Mutations in a minibinder against a Paenibacillus DUF3298 and DUF4163 domain-containing protein

The binder covers a surface formed by the target's N-terminal helix, an exposed strand edge and the hydrophobic side chains nearby. The target is a DUF3298 and DUF4163 domain-containing protein, or possibly one domain of it, from an unclassified Paenibacillus.

Target sequence: MTDKLNKTFKLHAVKAARLDKEEKQSNKAYFYTTMASVKYNAKEKLSVVYEDHVYTGGAHGMDATTSYNYDLRTGEELKLSEYVKDDIQMEKVERSISNSLLAMYNAGVSIFEENIYDFQLDQTSEFFLYDKGIVIRFYPYEVAPYAKGFVDIKVPYTKFNQ

Starting binder, 64 residues: GKIIVDARNVTIRQFYNPNTDTVTVTIEVAGKTYERIIPADDLADELEEFLDSISEFDWKVKEN

Computed backbone of the complex, before any changes:
């Protein structure tokens, strides 16, 4: 099981290197960072989040994130649909996120006001686990300025499993 | 029983030098830093070998 996980993460890094080669330009330097962060490692479940940052000389770089969520008992990937099982639960997750964004906005965090009740969320959204629920990850510019980076919103199970 | 994985954070940095057509790869894992300068044309293959050479990169199962 860990051989599969280690191979997956090595392939992620090598794939990122191939992207660097494809972006190679004659007489241009570039800087590329891949960071793997362990977000959750408990109850035989594992969430690891990769962030890839490419900088080739503009005002801002290009950013990507990939979440890997595993059930360590089975070796299978955990899907968002296993946690947010229908449109009713998804609406509750959306409401929980809006309440969090509003609270952040009211506290002076640089959240775009127009996105408090207007953001993309579906079964393909990036997520990872924490001890009391799920975390939904938004890309730079989705709900906040680029300088804020990725915006992570915790959604406790009690907000949508009740 | 219970499956525990010794999962660790990793940072991989790549800097392309167009003057030498090389990529400097820096890997930070388990509090250690590893570095190798790789010709750009060989990057994908040599990066895989470089990662394989770092035992701290691989996670291990500890069963209870």
């Amino acid at each position: 099981m860990t051989d599969k996980l280690n191979k997956t993460f090595k392939l992620h890094a090598v794939k990122a290197a191939r992207l660097d080669k494809e972006e190679k330009q004659s007489n241009k330097a570039y800087f590329y960072t891949t960071m793997a962060s362990v977000k959750y490692n408990a109850k035989e479940k594992l969430s690891v989040v990769y962030e890839d940052h490419v900088y080739t000389g503009g005002a801002h770089g290009m950013d990507a994130t990939t979440s890997y969520n595993y059930d360590l008992r089975t070796g299978e990937e955990l899907k968002l649909s296993e946690y947010v099982k229908d449109d009713i639960q998804m609406e509750k997750v959306e409401r929980s996120i809006s309440n969090s964004l509003l609270a952040m906005y009211n506290a002076g965090v640089s959240i775009f006001e127009e996105n408090i009740y207007d953001f993309q969320l579906d079964q393909t959204s990036e997520f990872f686990l924490y001890d009391k629920g799920i975390v939904i990850r938004f890309y730079p510019y989705e709900v906040a300025p680029y300088a804020k980076g990725f915006v992570d919103i915790k959604v406790p199970y009690t907000k949508f499993n009740q | 029983g219970k499956i525990i994985v010794d999962a660790r954070n990793v940072t991989i940095r790549q800097f392309y030098n167009p003057n030498t057509d090389t990529v400097t790869v820096t890997i930070e894992v388990a509090g250690k830093t590893y570095e190798r300068i790789i010709p750009a044309d060989d990057l994908a293959d040599e990066l895989e070998e470089f990662l394989d050479s770092i035992s701290e990169f691989d996670w291990k199962v500890k069963e209870n």

The binder's second strand pairs with the target's strand edge, while its helix lies against the N-terminal helix. All structures and effects on binding described here are computed predictions, not measurements. Each mutant is made from and compared with the template, the best design so far. Residues belong to the binder unless marked as the target's.

1. V61H leaves predicted affinity about the same. In the last strand, histidine rests against target T2 just as valine does, so this contact seems to tolerate either side chain. The template keeps valine.

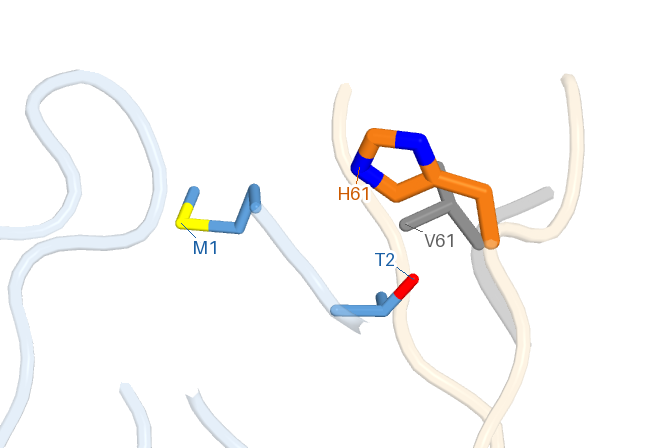
V61H beside target M1 and T2, with the old side chain gray, the new one orange and target residues blue. Each close-up shows one of several predicted models, with close polar atoms joined by dashes; only those that persist from model to model count as bonds in the text.

2. I3V, A7S and Q14E together give a poorer predicted binder and are dropped. Position 3 loses its backbone hydrogen bond to target E44 and most of its contact with target L72, while S7 only grazes target V38. E14 keeps glutamine's contacts. Weaker hydrophobic packing is a plausible cause, though no mutation is isolated.

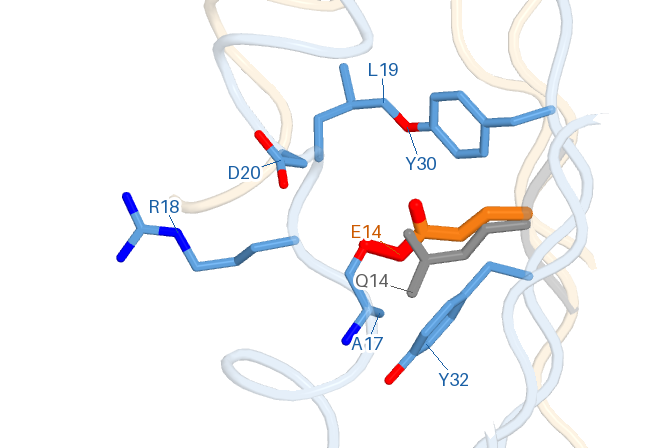
Q14E with target A17, R18, L19 and Y32.

3. With N9D, V10Q and E48L, predicted affinity falls sharply. The binder adopts a different pose, without the hydrogen bonds from positions 9 and 10 to the backbone of target V38 and A36. Position 48, formerly near target V14, now meets target L46. Any of the three could drive the shift, and none is kept.

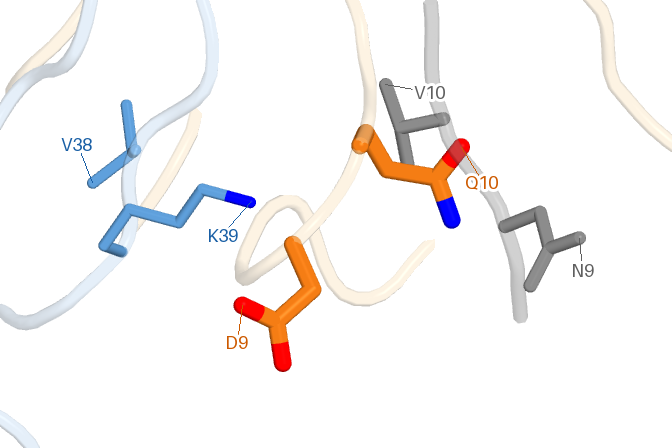
V10Q and N9D near target V38 and K39, with the old binder laid onto the new pose.

4. K2R is predicted to bind about as well as the template, which stays unchanged. Arginine in the first strand lies against target E44, which lysine only brushes, while Y16 loses contact with target K24.

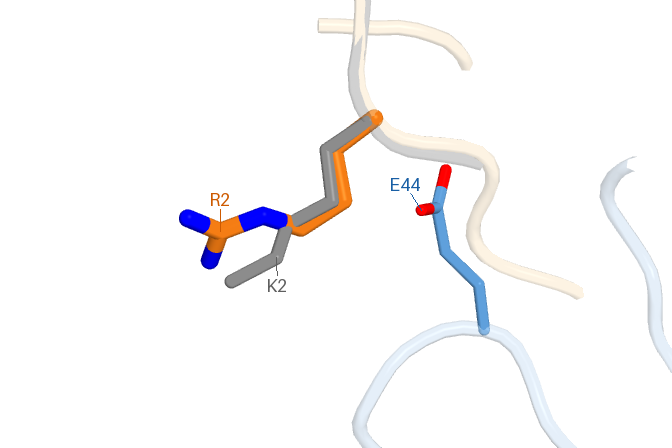
K2R beside target E44.

5. W59K is a far poorer predicted binder and is discarded. In the template, this loop tryptophan nestles against target F9, L46 and V48, whereas the mutant cannot be placed reliably on the target. The likely reason is that a charged lysine suits this hydrophobic patch badly.

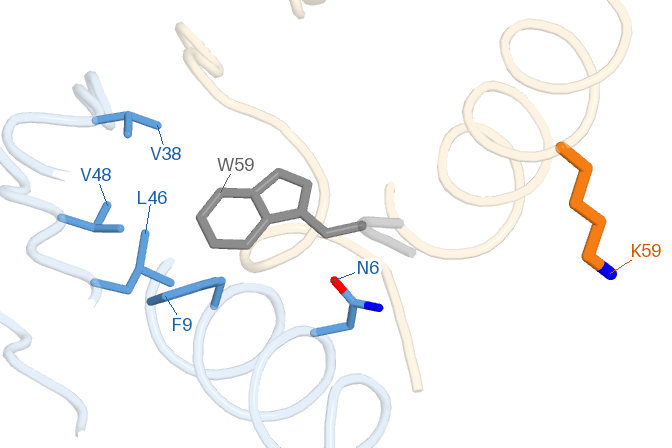
W59K laid onto the earlier design's pose, with target N6, F9, V38, L46 and V48.

6. Predicted affinity rises with K2E, I4T and L47M. In the helix, the longer methionine keeps leucine's contact with target V14 and also reaches target A17. E2 lies against target E44 despite their like charges, and T4 skims target L72. Elsewhere, F57 gains target F9 and W59 gains target V38. Added hydrophobic contact may explain the gain, but the credit cannot be divided. All three mutations enter the template.

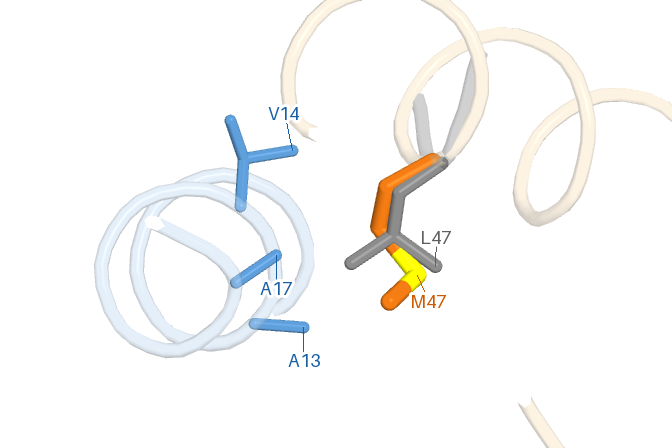
L47M with target A13, V14 and A17.

7. V10H is predicted to bind better and becomes the template. Histidine preserves the second strand's backbone pairing with target A36, adds packing against target A36 and Y50, and hydrogen-bonds to that tyrosine. A ring with polar nitrogens can supply both kinds of contact, which probably outweighs F57 losing touch with target F9.

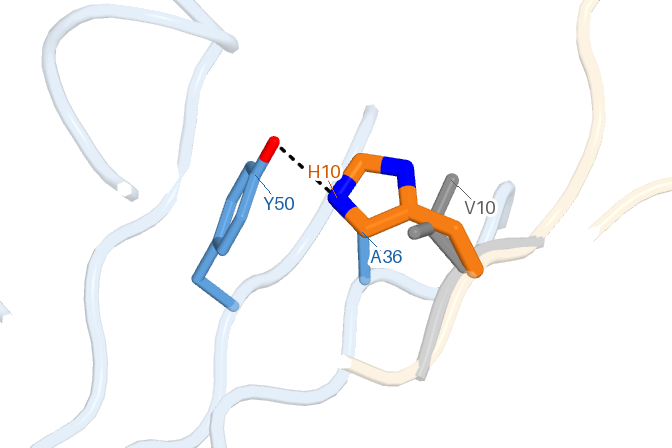
V10H with target A36 and Y50.

8. Combining Q14N, D58N and W59K makes predicted affinity fall steeply, so the template stands. N14 still pairs with the backbone of target Y32, but N58 cannot keep the salt bridge to target K10. K59 retains the backbone hydrogen bond to target N6 and loses the packing against target F9, V38, L46 and V48. Given mutant 5, W59K could account for the fall by itself.

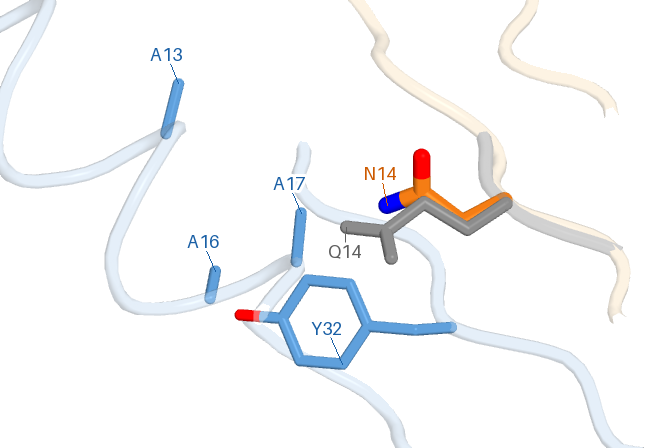
Q14N with target A13, A16, A17 and Y32.

9. The mutant carrying N9D, H10P and P39D is predicted to bind much worse and is set aside. P10 stays against target A36 but loses both the packing and the hydrogen bond with target Y50. D9 still bonds to the backbone of target V38, position 39 remains without a steady contact, and the first strand lets go of target E44. The loss at the tyrosine probably contributes, although the two new negative charges may also matter.

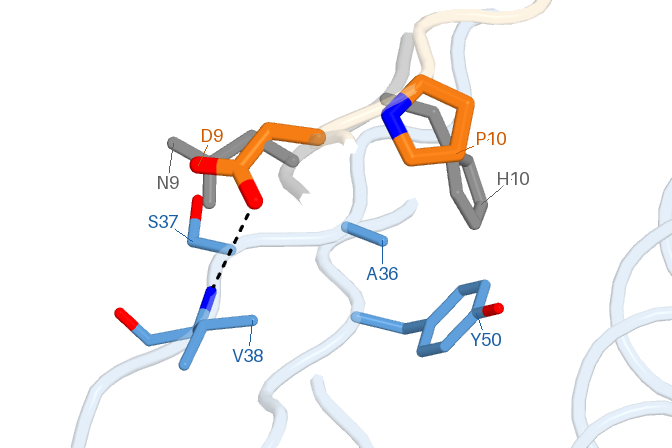
H10P and N9D with target A36, S37, V38 and Y50.

10. N9P, Q14R and W59V produce no clear change in predicted affinity and are not carried forward. P9 gives up the hydrogen bond to target V38, and the small V59 reaches only target F9 within the hydrophobic patch. R14 adds a salt bridge to target E23, hydrogen bonds to the backbone of target A17 and R18, and packing against target A17 and L19. Gains and losses may cancel, or valine may simply be tolerated where lysine is not.

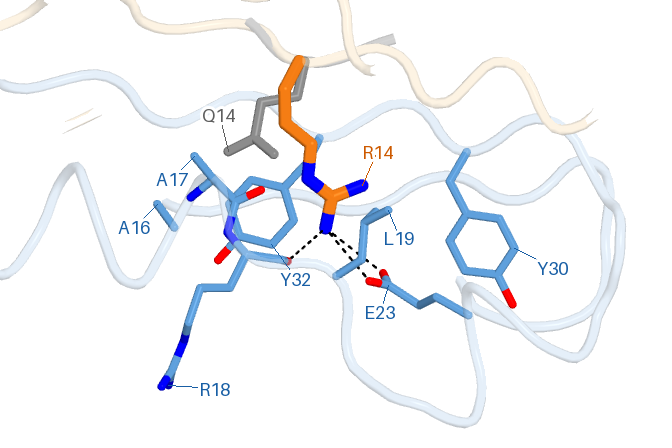
Q14R with target A17, R18, L19, E23 and Y32.

11. Predicted affinity falls with I12L, Y16W and D41N, and the template is retained. L12 and W16 keep their strand pairing and add contact with target T34 and L19, respectively. However, the salt bridge from position 41 to target K24 becomes a hydrogen bond, and P18 parts from target N27 and K28. The lost charge or the added bulk near that target loop could be responsible.

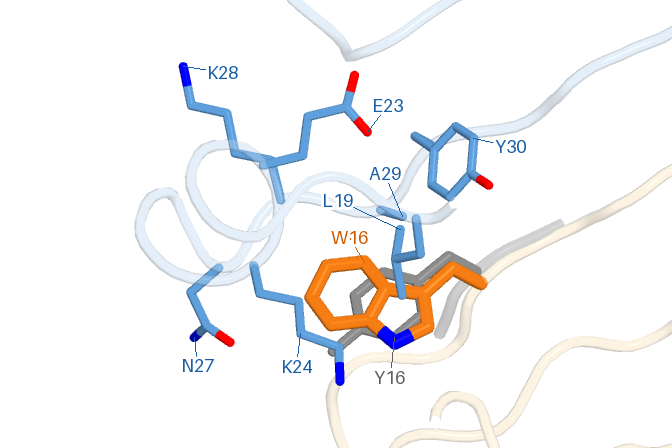
Y16W with target L19, K24, K28 and Y30.

12. A7I makes a poorer predicted binder, so alanine stays. The larger loop residue touches target F9 as well as target V38, but W59 loses that valine and N9 loses target S37. Isoleucine may crowd a patch that the tryptophan already occupies.

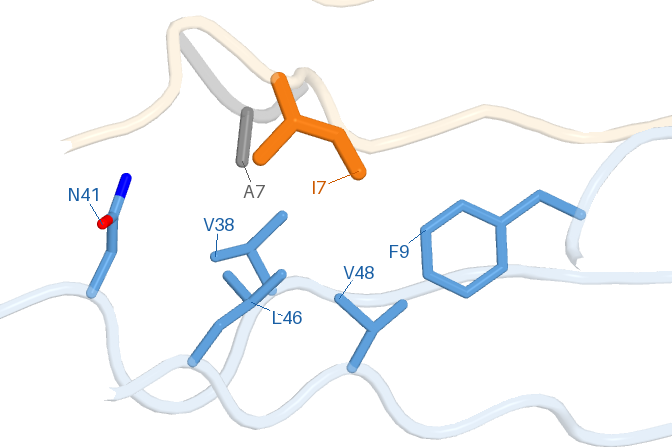
A7I with target F9, V38, N41, L46 and V48.

13. V5K is predicted to bind worse and is not kept. The first strand's backbone hydrogen bond to target N41 survives, but the side-chain contact with target L72 disappears. A compact nonpolar residue presumably suits that leucine better than a long, charged one.

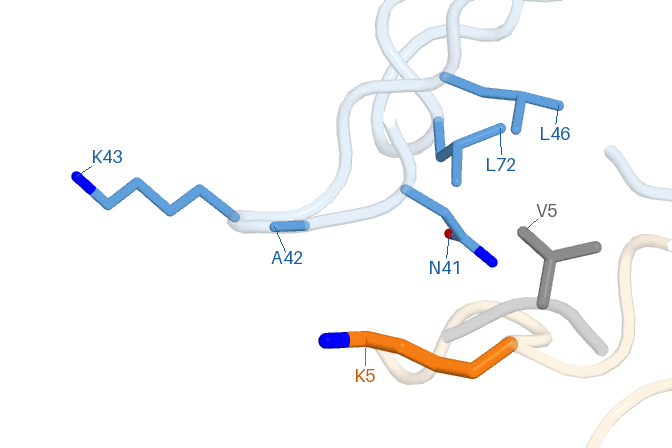
V5K with target N41, K43, L46 and L72.

14. With E48F, predicted affinity falls a long way, and the template keeps glutamate. This helix residue only lightly touches target V14, yet the phenylalanine mutant has no dependable pose. So slight a contact does not explain so large a loss.

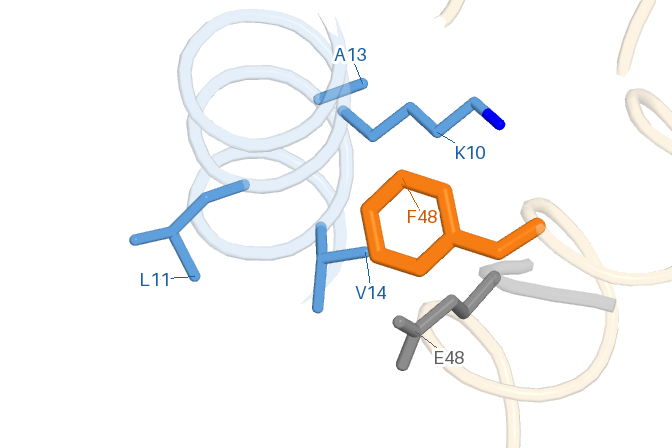
E48F laid onto the earlier design's pose, with target K10, L11, A13 and V14.

15. N9P gives a better predicted binder and joins the template. Asparagine's contact with target S37 and hydrogen bond to the backbone of target V38 give way to proline packing against that valine. Q14 gains a hydrogen bond to the backbone of target A16 and E48 settles against target V14, while A7, A40 and D58 lose some packing. Proline may help by stiffening the loop that leads into the paired strand.

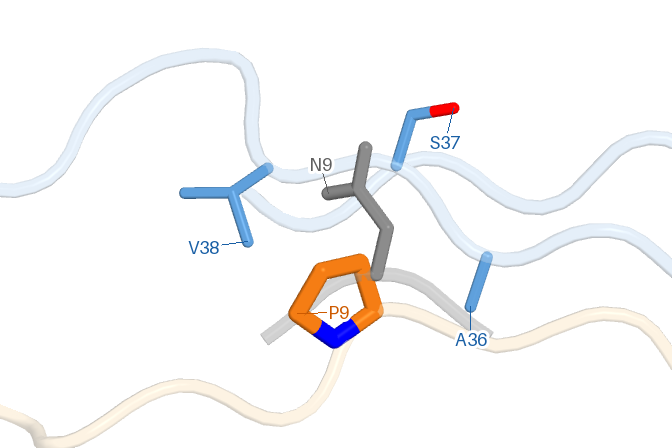
N9P with target A36, S37 and V38.

16. R13L, D58M and K60R leave predicted affinity essentially level, so the template is unchanged. L13 gains contact with target F31, and R60, like lysine, hardly reaches target T2. Position 58 trades its salt bridge to target K10 for contact with target N6. E48 now pairs with that lysine, which may compensate.

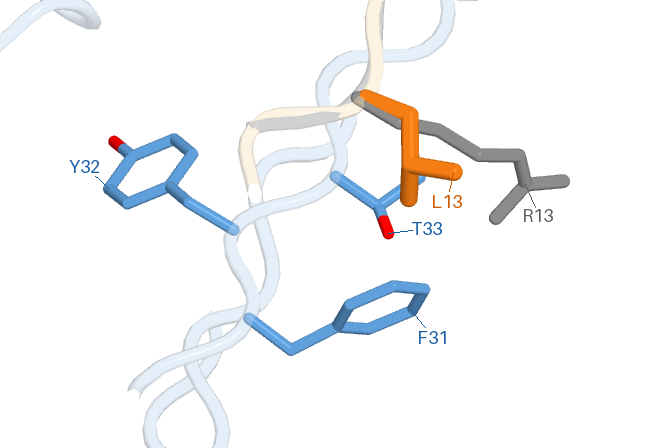
R13L with target F31, Y32 and T33.

The best design overall is mutant 15, which carries K2E, I4T, N9P, V10H and L47M. It is predicted to bind far better than the starting design, and its interface is modelled with confidence.

Final sequence: GEITVDARPHTIRQFYNPNTDTVTVTIEVAGKTYERIIPADDLADEMEEFLDSISEFDWKVKEN

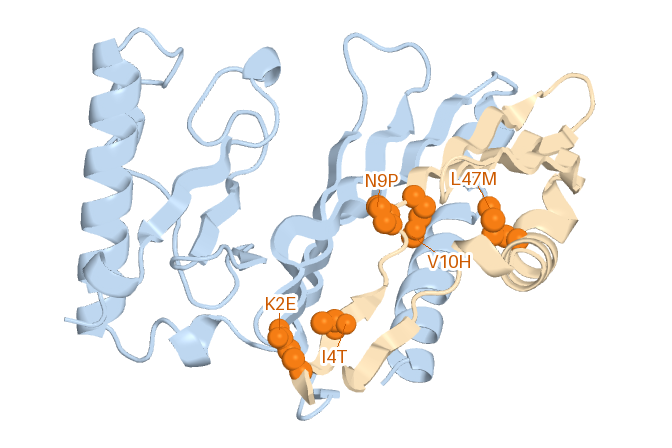
The whole final complex, with the target pale blue, the binder pale orange and side chains that differ from the start as orange spheres.

The predictions favor a binder strand whose positions 10, 12, 14 and 16 pair with the backbone of target A36, T34, Y32 and Y30. The best-supported side chains are histidine at 10, reaching target Y50, and proline at 9, against target V38. Beside this strand, they favor nonpolar residues: I3 and V5 against target L72, M47 against target V14 and A17, and W59 in the patch around target F9, with a small alanine at 7. Acidic residues meet the target's lysines, D52 and D58 at target K10 and D21 and D41 at target K24, although these charges, like I3 and M47, are never tested singly.

The predictions disfavor lysine at 5 or 59, isoleucine at 7 and phenylalanine at 48. Combinations that disturb the strand pairing or give up the contact with target Y50 also fare poorly.